Sequence changes in a minibinder against a DUF2288 domain-containing protein

The target is a DUF2288 domain-containing protein from Gammaproteobacteria, or possibly one domain of it. Its binding site combines helix, strand and loop residues into a largely hydrophobic surface with a few charged groups.

Target sequence: MGDDESLGHRERLNLETGRISWDELARFFARGVVIHVAAGMDLVEVAECLSRDDVPTLEGWLNAGRVARASDDDARAWTAANTEFWCVVVAPWVVVQELDPEQAAEVTPAGAPIAAG

Starting minibinder, 86 residues: MSKEELKKKLEKKSKGKSKEELKKIEEENKYLLEGLEEGIEKAKEYPEEDREEIAINLYAGNYLDWVKKGISFKDLKEFIKEELNQ

Predicted complex (target, then binder):
Amino acid sequence: MGDDESLGHRERLNLETGRISWDELARFFARGVVIHVAAGMDLVEVAECLSRDDVPTLEGWLNAGRVARASDDDARAWTAANTEFWCVVVAPWVVVQELDPEQAAEVTPAGAPIAAG
Amino acid sequence: MSKEELKKKLEKKSKGKSKEELKKIEEENKYLLEGLEEGIEKAKEYPEEDREEIAINLYAGNYLDWVKKGISFKDLKEFIKEELNQ
């Protein structure tokens, strides 16, 4: 029994999607490794394209303004709002997409509770 | 990947441009290459086992600029690895 049971790559990225607040993200921003994904995009799809080095697809998203390196303007806005994000780590990058207020307010309905209380 | 191979890939994106556009592209490419090489040289100040990861991390902020040039992360990692072995 030498084989690990692994989900498909896309499914692993979905399960590894987490939440991060700006105050935790700021250290990665300072290193320039935060990739901001626009609302309406599939965060996991972007992370998968990064992980498999799909340059033509990434280039298209960059040119359309749907994926970008996080900017100083982004950081100022995120600081003011203490924004929360869905995030996927594709080392050395941290790929993030802003939660809207409805997502930030909701508790995950199934599985493990985040807070007992 | 050699420095000449990387430069050829950068020039591939220059097809059909005016002379003034080509000059701007050459300056952009020079800036990106110099920054990458600077990071590689800085990484050599660290233990050999850490150099590749350090060079990648020092470079990481410019990756999306390289994607706009059609350069893959795999190609950049191979270039870094070869330069560190020199």
């Amino acid at each position: 029994m030498g084989d690990d049971e692994s989900l498909g790559h896309r499914e692993r990225l979905n399960l590894e999607t987490g939440r991060i607040s700006w105050d935790e993200l700021a250290r990665f921003f300072a290193r320039g490794v935060v990739i901001h994904v626009a609302a309406g995009m599939d965060l996991v799809e972007v992370a998968e394209c990064l992980s498999r080095d799909d340059v033509p697809t990434l280039e298209g998203w960059l040119n359309a303004g749907r994926v970008a390196r996080a900017s100083d303007d982004d950081a100022r806005a995120w600081t003011a709002a203490n924004t929360e994000f869905w995030c996927v780590v594709v080392a050395p990058w941290v790929v993030v997409q802003e939660l809207d207020p409805e997502q930030a307010a909701e508790v995950t309905p199934a599985g493990a509770p985040i807070a007992a209380g | 990947m050699s420095k000449e191979e990387l430069k050829k890939k950068l020039e591939k994106k220059s097809k059909g441009k005016s002379k003034e556009e080509l000059k701007k592209i050459e300056e952009e490419n020079k800036y990106l290459l110099e920054g990458l090489e600077e990071g590689i040289e800085k990484a050599k100040e660290y233990p050999e086992e850490d150099r590749e990861e350090i060079a990648i991390n020092l470079y990481a902020g410019n990756y999306l600029d390289w994607v706009k040039k059609g350069i893959s992360f795999k190609d950049l990692k191979e270039f870094i690895k070869e330069e560190l072995n020199q």

All structures and effects on binding described here come from computation, not experiment. In the starting model, the binder's third helix lays Ala60, Tyr63, Leu64 and Val67 across target residues including Ile35, Leu50, Leu58, Leu62, Pro92 and Trp93. Target Asp53, Glu59 and Arg69 provide polar contacts. Changes always refer to the binder, and each variant is compared with the parent sequence, the best design up to that point.

The variant L64Y, S72Y, F73L is a far poorer predicted binder and has no reliable pose. In the parent, binder Leu64 sits among target Ile35, Leu62, Ala68 and Arg69, where a larger, more polar tyrosine may fit badly. The other changes could also contribute.

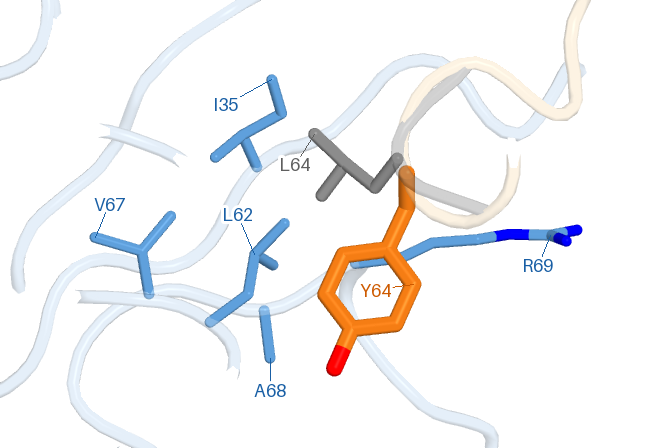
L64Y overlaid on the parent pose near target Ile35, Leu62, Ala68 and Arg69, with the old side chain gray, the new one orange and target residues blue. Each close-up shows one of several predicted models, with close polar atoms joined by dashes; a bond that most other predictions lack is treated as absent in the text.

With L64I, K68F and K74R, the modelled interaction gets much weaker, and the binder's placement becomes uncertain. Binder Leu64 and Lys68 both rest against target Leu62 in the parent. Isoleucine branches closer to the backbone than leucine, and phenylalanine is bulkier than lysine, so either may disturb that fit.

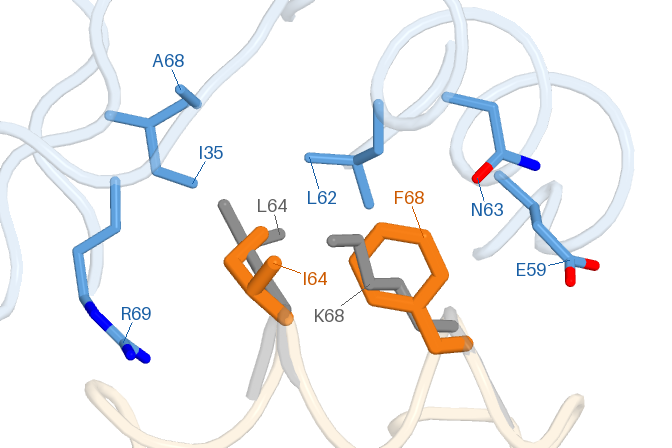
L64I and K68F beside target Ile35, Glu59, Leu62 and Arg69.

Combining K13T, V67R and G70F gives a large predicted loss, without a dependable complex. Threonine cannot keep the salt bridge from binder Lys13 to target Glu59. Arginine also brings a long, charged chain to where binder Val67 meets target Leu58, Glu59 and Leu62, plausibly disrupting the packing.

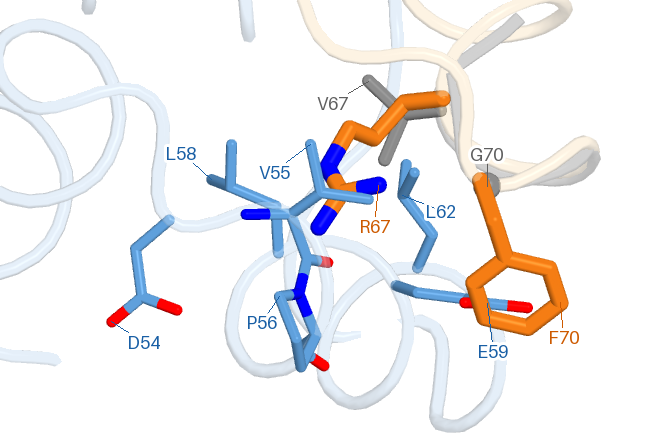
V67R and G70F overlaid on the parent pose near target Val55, Leu58, Glu59 and Leu62.

For L64I, V67A and S72T, predicted affinity is much lower, and no clear binding mode emerges. These modest substitutions reshape two binder side chains that share target Leu62. Hydrophobic character alone may therefore be insufficient here, although no change is isolated.

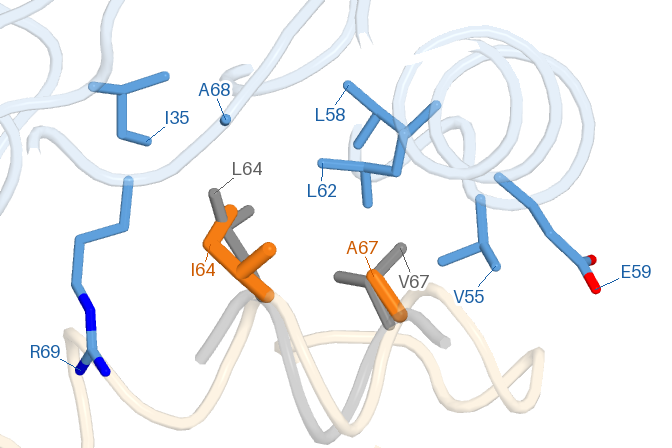
L64I and V67A with target Ile35, Leu58, Glu59 and Leu62.

The changes E4Q, G61I, W66F and I71K make a much poorer predicted binder that cannot be placed reliably. In the parent, binder Gly61 makes a backbone hydrogen bond to target Arg69, binder Ile71 only grazes target Val55, and the other two positions lack steady target contacts. These contacts do not identify the cause.

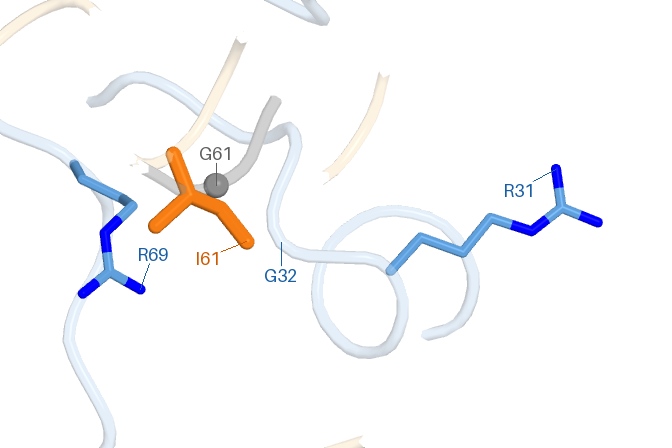
G61I near target Arg31, Gly32 and Arg69.

Introducing N57E, G70Y and K74Y greatly weakens the modelled interaction and leaves the pose unresolved. Binder Asn57 and Gly70 lie at the fringe of the parent interface, while Lys74 makes a backbone hydrogen bond with target Asp53. Added charge or bulk at these edges may interfere with docking.

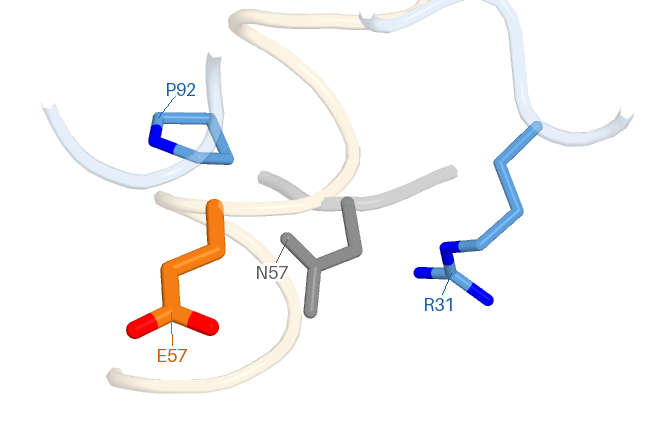
N57E overlaid on the parent pose beside target Arg31 and Pro92.

The variant E41K, I56T, F73L is a better predicted binder and becomes the parent sequence. Binder Leu73 retains the backbone hydrogen bond to target Asp53 and the contact with Trp93, but gives up phenylalanine's contact with Pro92. Binder Thr56 only brushes that proline, which isoleucine packed against, and Lys41 has no steady target contact. Binder Tyr59 now meets target Trp93. Smaller side chains may let the helices settle better around this tryptophan, but the gain belongs to the three changes together.

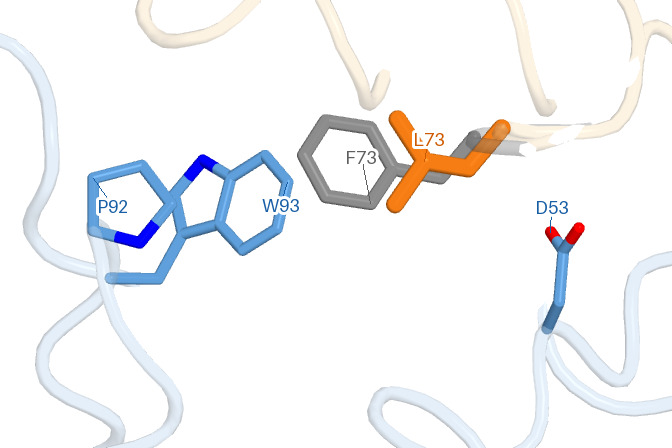
F73L with target Asp53, Pro92 and Trp93.

Together, T56M, L64W, S72R and L73R produce a large predicted loss, with no trustworthy pose. Tryptophan is probably too large for the space binder Leu64 occupies between target Ile35 and Leu62. Arginine at binder position 73 also replaces a hydrophobic partner of target Trp93 with a charged one, directly beside a second new arginine.

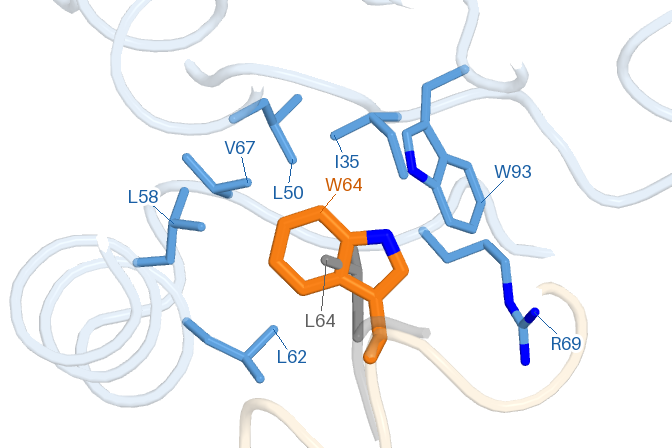
L64W among target Ile35, Leu50, Leu58, Leu62, Arg69 and Trp93.

With L33E, T56S, G61Y and K81E, predicted affinity is essentially unchanged, and the parent is kept. Binder Tyr61 preserves the backbone hydrogen bond to target Arg69 and adds packing against target Gly32 and Arg69. However, binder Asn62 loses the hydrogen bond it makes to Arg69 in the parent, and binder Ser56 no longer touches target Pro92 steadily. These effects may cancel. Neither new glutamate engages the target.

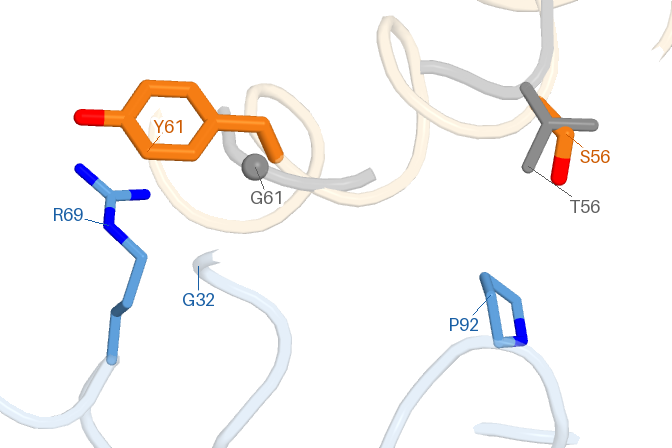
G61Y and T56S near target Gly32, Arg69 and Pro92.

The variant E11Y, G61I, L73K is a poorer predicted binder. Binder Lys73 keeps its predecessor's contacts, adds a hydrogen bond to the backbone of target Leu50 and leans against target Asp53. Binder Ile61 retains the backbone bond to target Arg69, and Tyr11 makes no steady contact. Elsewhere, the salt bridge between binder Lys13 and target Glu59 disappears. That loss, or the cost of placing a charge against a hydrophobic patch, may outweigh the new contacts.

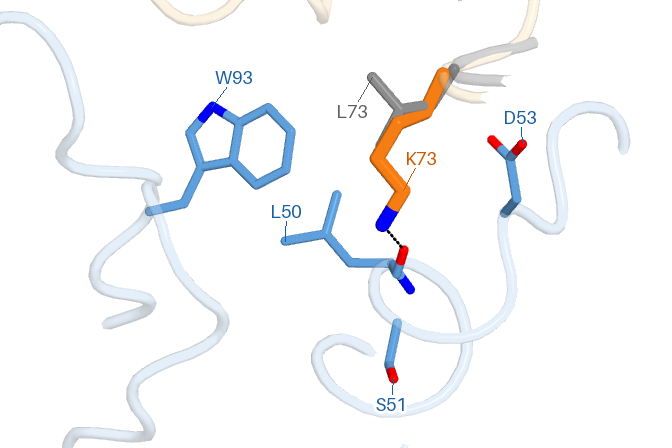
L73K with target Leu50, Ser51, Asp53 and Trp93.

When G61Y, N62I, Y63F and L64A are combined, the modelled interaction gets far weaker and the binder has no well-defined position. Tyrosine at binder position 61 is tolerated in an earlier variant, which points toward the other three changes. Alanine would leave much of the space around target Ile35 and Leu62 unfilled, isoleucine cannot supply asparagine's side-chain hydrogen bonding to target Arg69, and phenylalanine removes the hydroxyl of binder Tyr63.

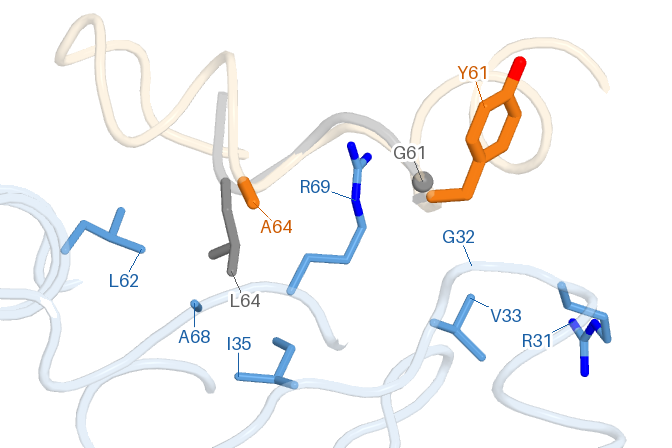
G61Y and L64A overlaid on the parent pose near target Gly32, Ile35, Leu62 and Arg69.

Combining K12E, L33I, E37L and Y59M gives a predicted gain, and all four changes pass into the parent sequence. None of the new residues contacts the target steadily. Binder Met59 gives up tyrosine's packing against target Trp93, and binder Asn62 loses its hydrogen bond to target Arg69, so these contacts do not explain the result. An effect on the binder's own fold is possible, as three of the changes lie in its first two helices.

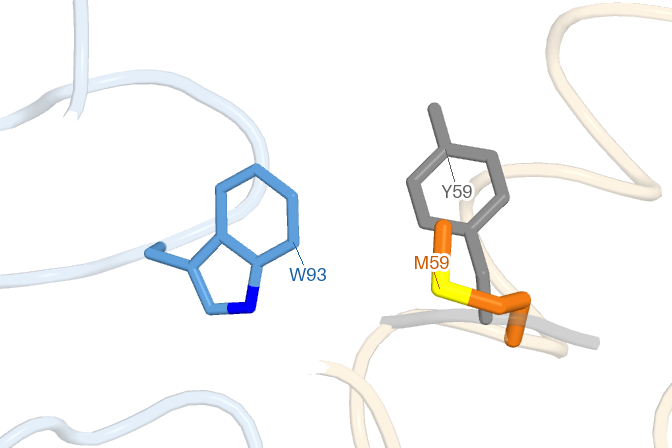
Y59M beside target Trp93.

For A60P, G61Q, Y63L and L64F, predicted affinity is far lower, and the complex cannot be modelled with confidence. In the parent, binder Ala60 nestles against target Pro92 and Trp93 and makes a backbone hydrogen bond to the latter. Proline lacks an amide hydrogen and tends to distort helices, so it may displace this whole segment. Binder Tyr63 and Leu64, which cover much of the hydrophobic site, change shape at the same time.

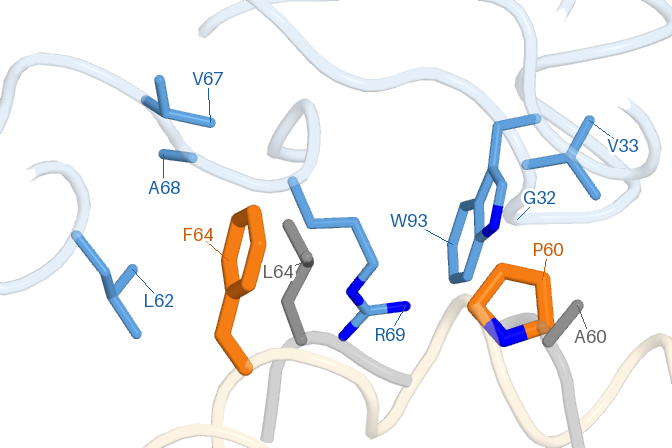
L64F and A60P with target Val33, Leu62, Ala68, Arg69 and Trp93.

The changes V67H, L73Y and K74S yield a much poorer predicted binder of uncertain orientation. Two aliphatic side chains become larger, more polar rings, one facing target Leu58 and Leu62 and the other facing target Trp93, and either may fit badly. Binder Lys74 bonds to target Asp53 through the backbone, an interaction that serine could in principle keep.

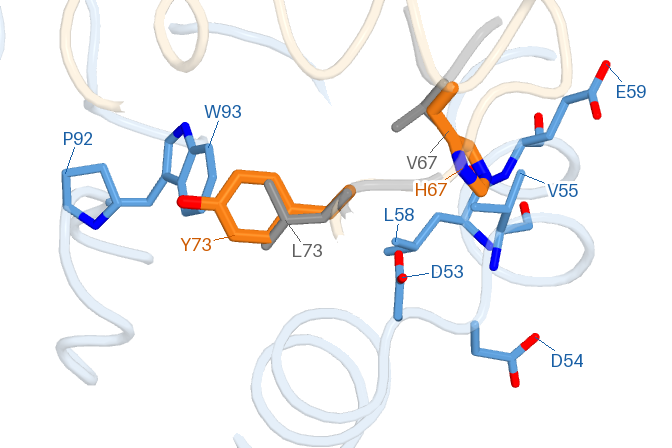
V67H and L73Y overlaid on the parent pose near target Asp53, Leu58, Glu59 and Trp93.

Introducing A60L, G61M, Y63S and L73Y brings a large predicted loss and no dependable binding mode. Binder Ala60, Tyr63 and Leu73 all touch target Trp93 in the parent, so its surroundings are remodelled from several sides. Leucine may crowd the close approach that alanine allows, while serine is probably too short to reach target Leu50 and Trp93.

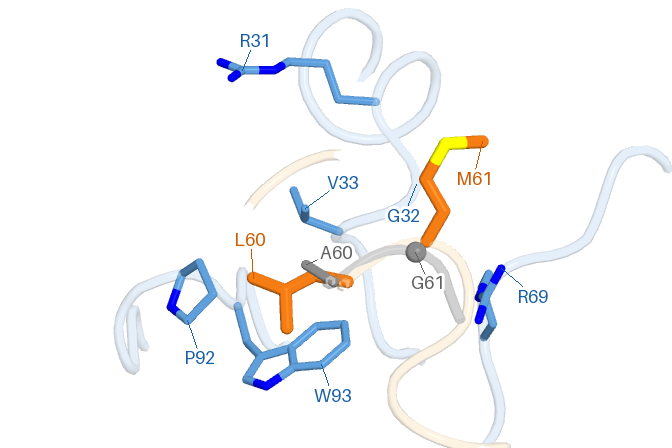
A60L and G61M near target Gly32, Arg69, Pro92 and Trp93.

With I33E, N57E and G61L, the modelled interaction gets weaker. Binder Leu61 keeps the backbone hydrogen bond to target Arg69, and neither glutamate has a steady target contact. Binder Asn62 regains its bond to Arg69, while binder Tyr63 and Val67 pick up target Leu58 and Val55, respectively. Binder Leu73, however, comes away from target Trp93, which suggests a shift that costs more than the added contacts return.

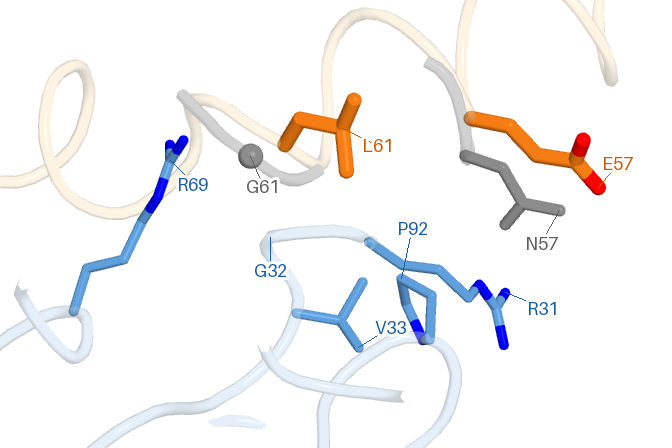
G61L and N57E near target Arg31, Gly32, Arg69 and Pro92.

The best design overall carries K12E, L33I, E37L, E41K, I56T, Y59M and F73L. It is a far better predicted binder than the starting sequence, and its interface is modelled with confidence.

Final minibinder: MSKEELKKKLEEKSKGKSKEELKKIEEENKYLIEGLLEGIKKAKEYPEEDREEIATNLMAGNYLDWVKKGISLKDLKEFIKEELNQ

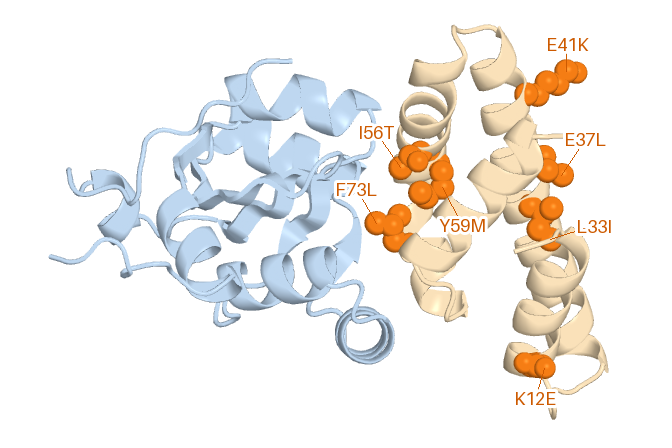
The whole final complex, with the target pale blue, the binder pale orange and side chains that differ from the start as orange spheres.

The predictions favor a binder whose third helix matches the hydrophobic site closely in shape. That means a small Ala60 against target Pro92 and Trp93, an aromatic Tyr63 over target Leu50 and Trp93, Leu64 between target Ile35 and Leu62, and a compact Val67 against target Leu58 and Leu62. Binder Lys68 also rests on target Leu62, and Leu73 in the fourth helix gives target Trp93 another hydrophobic partner. Around this core, binder Lys13 and Asp65 form salt bridges with target Glu59 and Arg69, respectively. Backbone hydrogen bonds join binder positions 60 and 61 to target Trp93 and Arg69, and positions 73 and 74 to target Asp53.

The predictions argue against reshaping binder positions 60, 63, 64 or 67, since every variant that does so shows a large predicted loss, and against a positive charge or tyrosine at position 73. Extra bulk at position 61 brings no predicted benefit. Because changes always come in groups, these preferences are inferences. The predicted gains come from keeping the central helix face intact while adjusting residues at its edge and away from the target.